Recognition of Peptidase M15A by a nanobody

The nanobody covers a patch of the bacterial protein Peptidase M15A that includes a loop bearing a proline and two cysteines, and one face of a short helix bearing two histidines.

Target sequence: MKYFELHEFRCPCCGRADMQSPFLTQLDQAREWAGVAFHINSGFRCAHHNRAVGGKPGSSHTLGLAVDLKAIESGSRFHMIRGLLQAGFKRIGVDVKRGFLHVDADASKPQQVMWGY

Starting nanobody sequence: QVQLAESGGGLVQAGGSLRLSCAASGRTSSLYFMGWFRQAPGKERDFVAGIFLKDGVTYYADSVKGRFTITRDNYKNTLYLQMDSLKPEDTAVYYCKGLRPDRSIGRTLEVWGQGTLVTVSS

Predicted complex (target, then binder):
Amino acid sequence: MKYFELHEFRCPCCGRADMQSPFLTQLDQAREWAGVAFHINSGFRCAHHNRAVGGKPGSSHTLGLAVDLKAIESGSRFHMIRGLLQAGFKRIGVDVKRGFLHVDADASKPQQVMWGY
Amino acid sequence: QVQLAESGGGLVQAGGSLRLSCAASGRTSSLYFMGWFRQAPGKERDFVAGIFLKDGVTYYADSVKGRFTITRDNYKNTLYLQMDSLKPEDTAVYYCKGLRPDRSIGRTLEVWGQGTLVTVSS
Repeated sequence: MKYFELHEFRCPCCGRADMQSPFLTQLDQAREWAGVAFHINSGFRCAHHNRAVGGKPGSSHTLGLAVDLKAIESGSRFHMIRGLLQAGFKRIGVDVKRGFLHVDADASKPQQVMWGY
Repeated sequence: QVQLAESGGGLVQAGGSLRLSCAASGRTSSLYFMGWFRQAPGKERDFVAGIFLKDGVTYYADSVKGRFTITRDNYKNTLYLQMDSLKPEDTAVYYCKGLRPDRSIGRTLEVWGQGTLVTVSS
């Protein structure tokens, strides 16, 4: 990875970083095109940690297919979304109030969608 | 704020035992997880053992299962790690870690102690 180290994706309770390699390659490309830093708020989540933080069963974070990115500043958020779309991500959640983006490559879920929280 | 302070490290021969303590102080009611991590020289911090504070569920790294036991005294806000059948490869600085939500930005915040050195001689 050009822009990330694996430890940035670790589940904070157990240290596992069971991320899918194609997802990480795609995220690295998105970072390149966005031209702004991506700060990982949440990467891989083991099942129990996912439950402890209010995640739903089947969360793409438990499959190593998702990240939450810090996105407080509006201009940076715009460029991050642009880079994510350019890299071919098809699922983006936006939480303006809490200042983060969720992105995943979970092919089992609806594609070409963007949602709010 | 939450502060964590480790103690109980030292020098021990292989096959021996040590008990580490981690005292939590401050706004400890915000913690939902406490655990132990370790870092050998030149290596990354690795998970050792953890406990989720609401339901008491424990997790262990495979390398320590059956040898290490994590427990917590909720009244004293102290986390313990009993380390038995110690091996030279257990030599590391052991860190206590706590997790709390940052409700203002919807993420998990990590709190770390300063570390306590465990040296296991052969």

Numbering is sequential along each chain, with no antibody scheme. The binder's Phe33, Phe47, Lys97 and Leu99 meet the target loop, Pro12 to Cys14. Its Tyr32, Phe52, Asp55, Val57 and Tyr59 meet the helix at His48, His49, Ala52 and Val53.

All structures and outcomes here are computed, with no assay behind them. Each variant is made from the current lead, the best design so far, and compared with it.

Predicted affinity class for L99M: severely compromised. Leu99, in the binder's CDR3, packs against the target's Pro12 and Cys13, whereas methionine yields no reliable model of the complex. The longer, unbranched chain may fit this spot poorly.

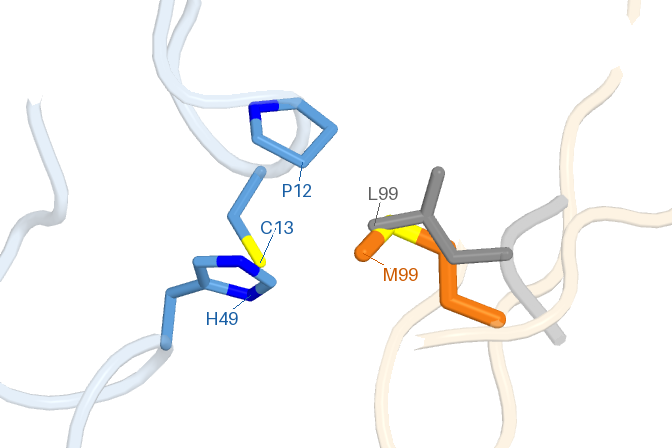
L99M beside the target's Pro12, Cys13 and His49, with the old side chain gray, the new one orange and target residues blue. Dashes in these pictures mark polar contacts in a single prediction; the discussion ignores those that don't recur across predictions.

Probably, I105T/G106A leaves the binder with a tighter predicted grip. In CDR3, Thr105 only grazes the target, as isoleucine did. Gly106 brushed the target's Arg98, while alanine rests against Phe100. A methyl group on an aromatic ring is a plausible gain, though the two swaps cannot be separated. This variant becomes the lead.

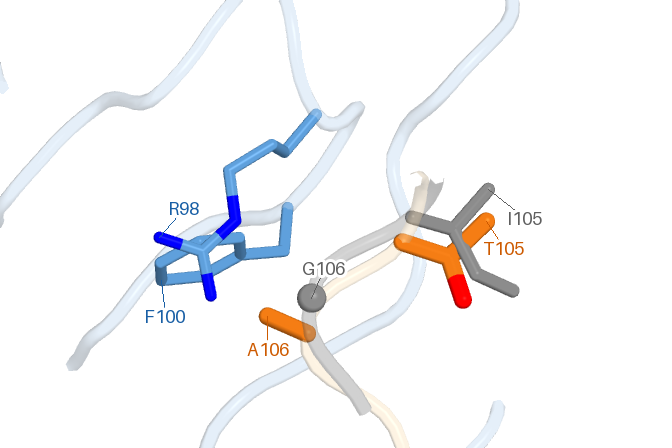
I105T/G106A with the target's Arg98 and Phe100.

With F33Y, predicted binding improves over the current lead. This CDR1 ring still lies against the target's Cys13, and its new hydroxyl allows a hydrogen bond to that residue's backbone, likely a useful polar anchor. The binder's Ala106 also settles against Arg98. Tyr33 is carried forward.

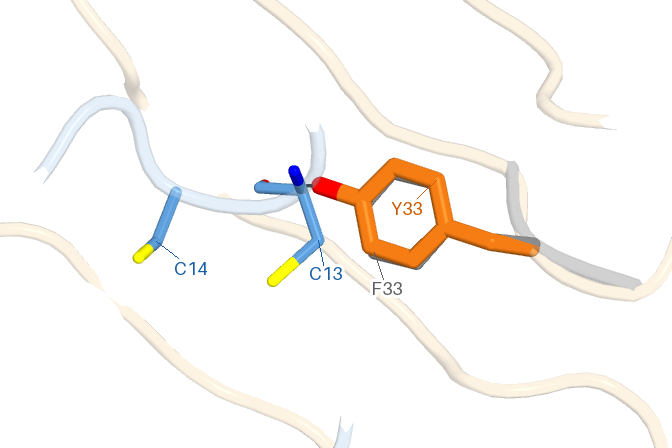
F33Y with the target's Cys13 and Cys14.

Predicted affinity class for R107K/E110K: greatly reduced. In CDR3, Lys107 lies against the target's Asn41 as arginine did, and residue 110 still just skims Pro12. The contacts do not explain the loss.

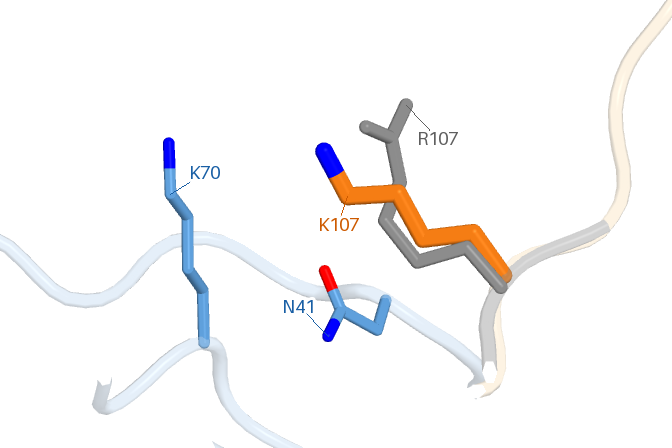
R107K with the target's Asn41 and Lys70.

F52K/Y59F probably leaves the binder holding on far less tightly, by the prediction. In CDR2, Phe52 spans the target's Cys13, His48, His49 and Ala52, and Tyr59 hydrogen-bonds to His48. The variant cannot be placed with confidence. Putting a charge where a ring bridged loop and helix is a likely cause, though neither swap is tested alone.

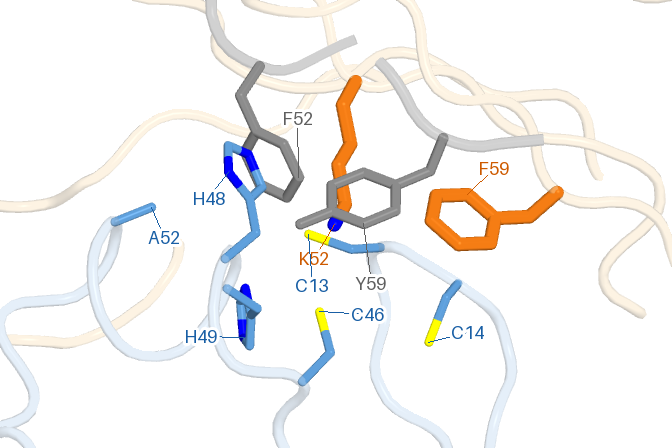
F52K/Y59F with the target's Cys13, His48, His49 and Ala52.

With Y33F/Y59L/K97Y, predicted binding deteriorates sharply. The binder's three original side chains hydrogen-bond to the target's Cys13 backbone, His48 and Pro12 backbone, respectively. No dependable complex emerges without them, and the cost cannot be assigned to one swap.

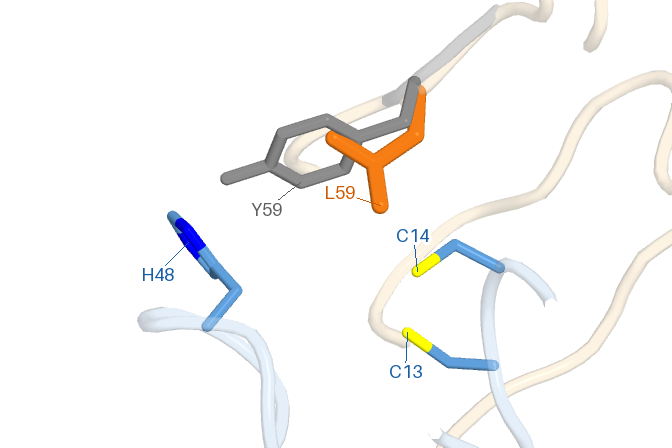
Y59L overlaid on the earlier design's pose, with the target's Cys13, Cys14 and His48.

Predicted affinity class for F52Q/Y59K/S104E: compromised. Gln52 hydrogen-bonds to the target's His48 but lacks the ring's contacts with Cys13 and His49. Lys59 brings a positive charge near the target's Arg16, while residue 104 remains marginal. Elsewhere, the target's Arg10 trades its salt bridge with the binder's Glu44 for one with Glu110 and lies close to the like-charged Lys97. Lost packing and repulsion may both contribute.

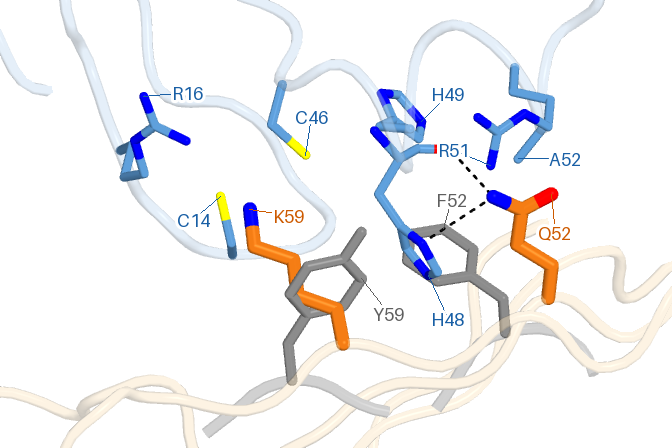
F52Q/Y59K with the target's Arg16, His48, His49 and Ala52.

Y32G probably leaves the binder with a much weaker predicted hold. Tyr32, in CDR1, hydrogen-bonds to the target's His49 and covers His49, Ala52 and Val53. Glycine keeps no lasting contact, and a new touch between the binder's Thr108 and His49 evidently cannot compensate.

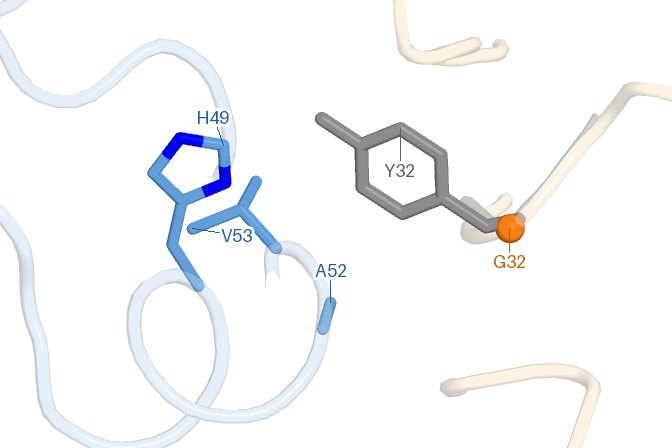
Y32G with the target's His49, Ala52 and Val53.

With L99K, predicted binding falls far below that of the current lead. No credible pose replaces the one with leucine against the target's Pro12 and Cys13. A charged side chain is presumably ill suited to this nonpolar contact.

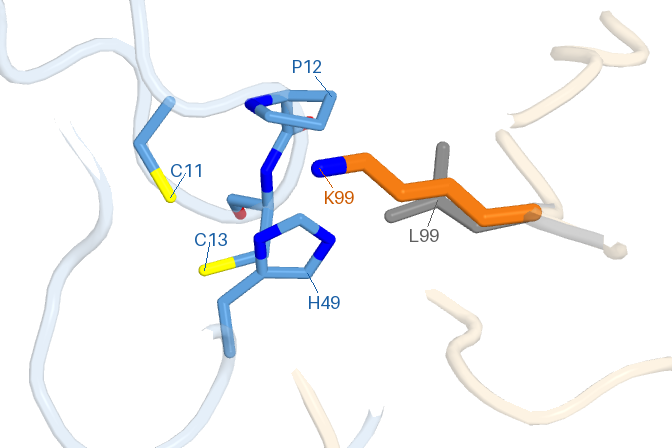
L99K overlaid on the earlier design's pose, with the target's Pro12, Cys13 and His49.

Predicted affinity class for L99I: severely compromised. Isoleucine matches leucine in size and hydrophobicity but branches nearer the backbone, and the complex is again uncertain. Together with methionine and lysine, this suggests that the target's Pro12 and Cys13 select for leucine's particular shape.

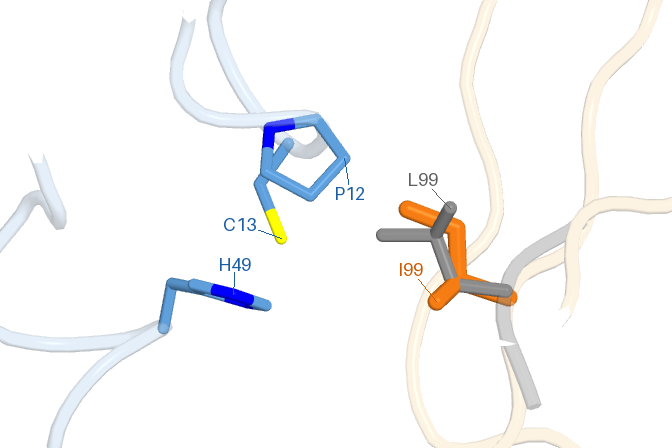
L99I with the target's Pro12, Cys13 and His49.

Probably, Y32I leaves the binder less tightly bound in the model. Isoleucine reaches the target's Ala52 but loses tyrosine's contacts with His49 and Val53, including the hydrogen bond. The penalty is milder than with glycine, consistent with partial coverage of the helix.

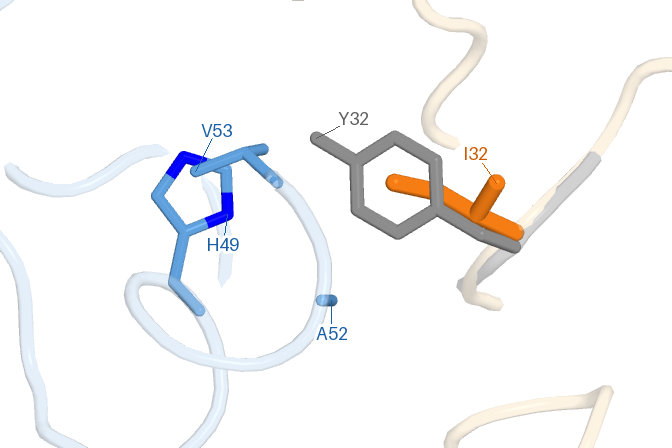
Y32I with the target's His49, Ala52 and Val53.

With Y33V, predicted binding holds about steady. Valine scarcely reaches the target's Cys13, but the binder's Tyr59 gives up its packing on His48 to lie against Cys13 and hydrogen-bond to its backbone. That bond may matter more than which residue supplies it. The lead keeps Tyr33.

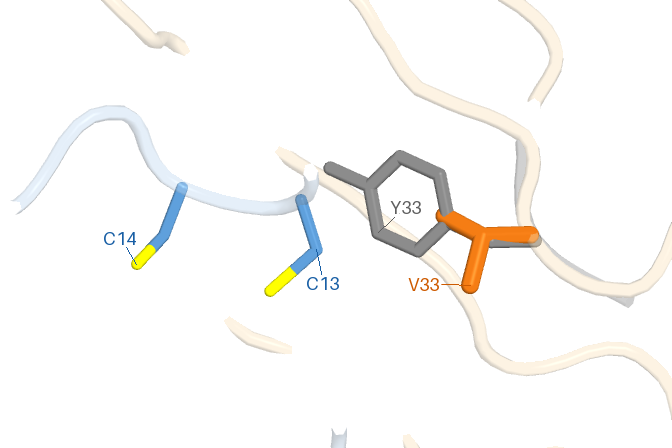
Y33V with the target's Cys13 and Cys14.

Predicted affinity class for P101Y: improved. Pro101, in CDR3, has no persistent contact, whereas tyrosine reaches the target's Val53. The ring probably extends nonpolar coverage of the helix, and this variant becomes the lead.

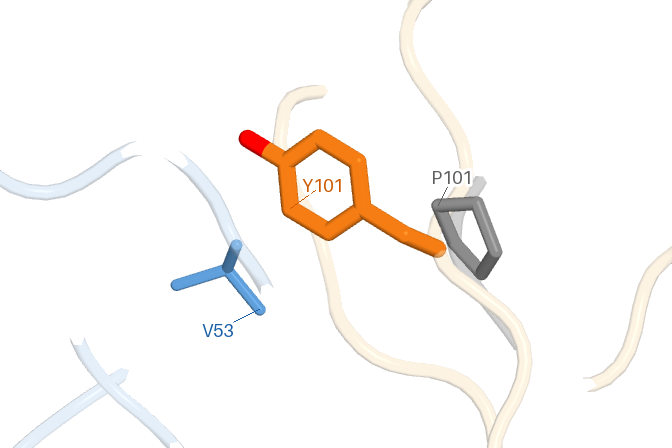
P101Y with the target's Val53.

Y59F/R107I/T108V probably leaves the binder more tightly bound, as modelled. Ile107 and Val108 keep their predecessors' contacts with the target's Asn41 and Pro12, using nonpolar side chains that should be easier to bury. Residue 59 comes away from His48, and a salt bridge between the binder's Asp55 and the target's Arg51 disappears. No single swap can be credited, but the tolerance of Phe59 here points toward F52K as the trouble in the earlier pair. All three swaps are carried forward.

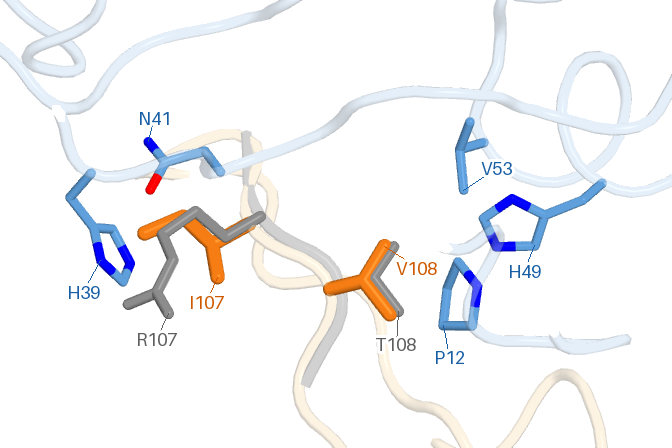
R107I/T108V with the target's Pro12, Asn41, His49 and Val53.

With I107L, predicted binding stays level with the current lead. Both isomers rest against the target's Asn41, so branching seems to matter little here. Ile107 is retained.

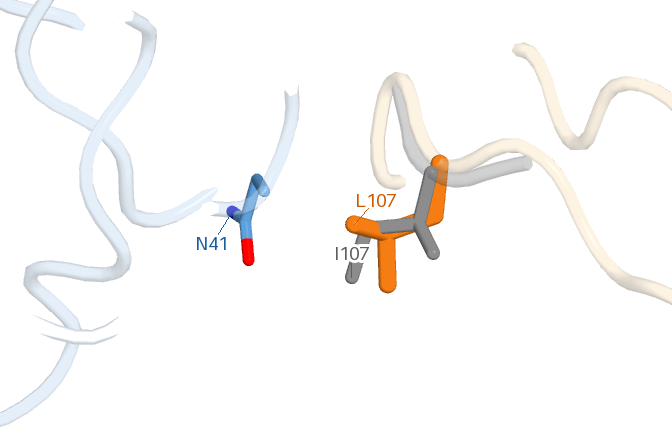
I107L with the target's Asn41.

Predicted affinity class for Y33R/V108F: greatly reduced. The lead has Tyr33 against the target's Cys13 and Val108 against Pro12, while the variant has no trustworthy pose. Either the charge or the added bulk could disrupt the fit around this loop.

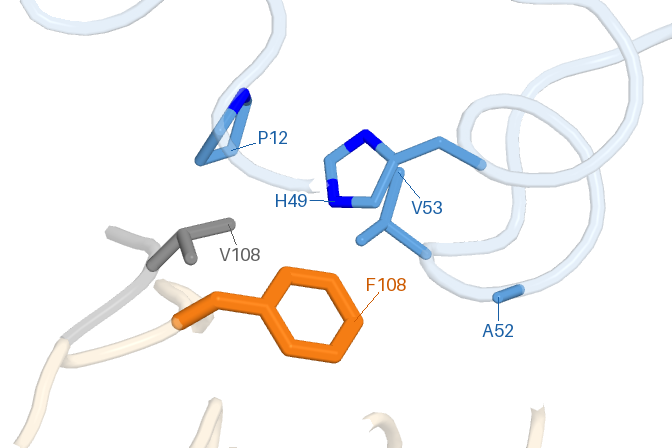
V108F overlaid on the earlier design's pose, with the target's Pro12, His49, Ala52 and Val53.

Probably, T105W leaves the binder with much the same predicted grip. Threonine only brushes the target's Arg98 and Phe100, while tryptophan lies against Ile72 and Arg98. The extra contact brings no evident benefit, perhaps because it is peripheral, and Thr105 stays.

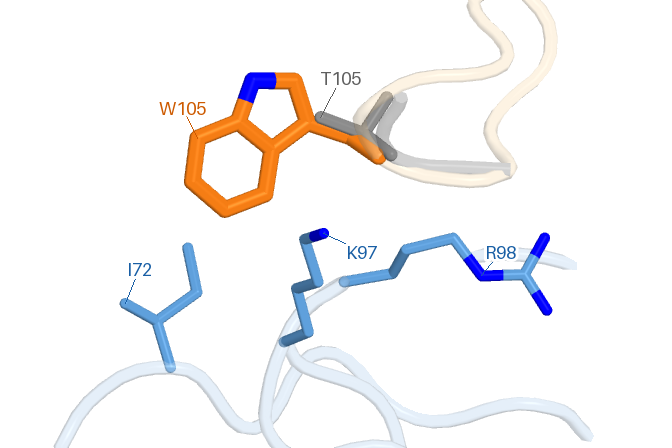
T105W with the target's Ile72, Lys97 and Arg98.

With Y33R/D55E/S104N, predicted binding deteriorates steeply. In the lead, Tyr33 hydrogen-bonds to the target's Cys13 backbone and Asp55 to His48, while Ser104 hardly reaches Arg98. The variant cannot be positioned reliably. Arg33, shared with the earlier Y33R/V108F, is the natural suspect, although it is never tested alone.

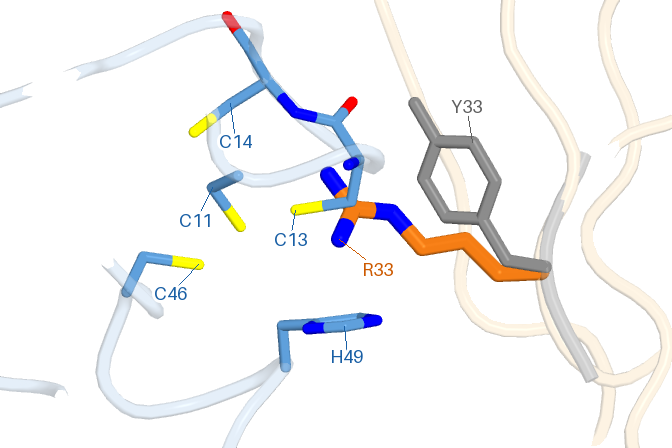
Y33R overlaid on the earlier design's pose, with the target's Cys13, Cys14 and His49.

The best design overall carries F33Y/Y59F/P101Y/I105T/G106A/R107I/T108V. It is predicted to bind far better than the starting nanobody, with a confidently modelled interface.

Final sequence: QVQLAESGGGLVQAGGSLRLSCAASGRTSSLYYMGWFRQAPGKERDFVAGIFLKDGVTFYADSVKGRFTITRDNYKNTLYLQMDSLKPEDTAVYYCKGLRYDRSTAIVLEVWGQGTLVTVSS

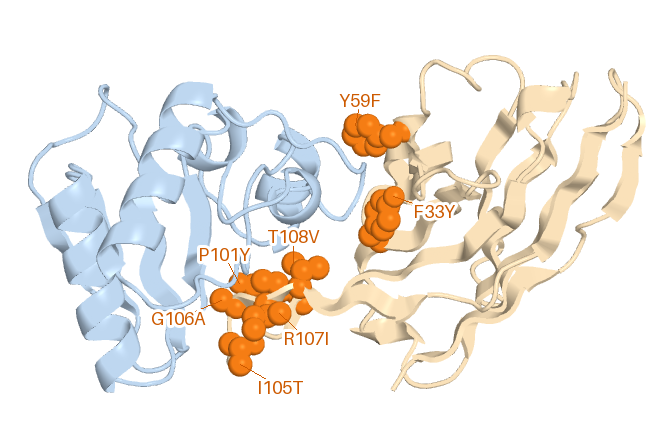
The whole final complex, with the target pale blue, the binder pale orange and the side chains that differ from the start as orange spheres.

The predictions favor a binder that fits the target's Pro12 to Cys14 loop closely while covering the helix with aromatic rings. At the loop, they favor leucine at binder position 99 and a tyrosine hydrogen-bonded to the Cys13 backbone, supplied by Tyr33 in the best design. That design also keeps Phe47 against the cysteines, Lys97 bonded to the Pro12 backbone and Glu44 paired with the target's Arg10. At the helix, the favored binder residues are Tyr32, Phe52 and Tyr101, with Asp55 hydrogen-bonded to His48.

Small or aliphatic side chains suit the remaining CDR3 contacts: Ala106 against the target's Arg98 and Phe100, isoleucine or leucine at 107 against Asn41, and Val108 against Pro12. Position 105 is permissive. The predictions argue against replacing Leu99, even conservatively, or shrinking Tyr32. Less certainly, since these swaps come only in combination, they also disfavor polar replacements for Phe52 and new positive charges at binder positions 33, 59 and 110.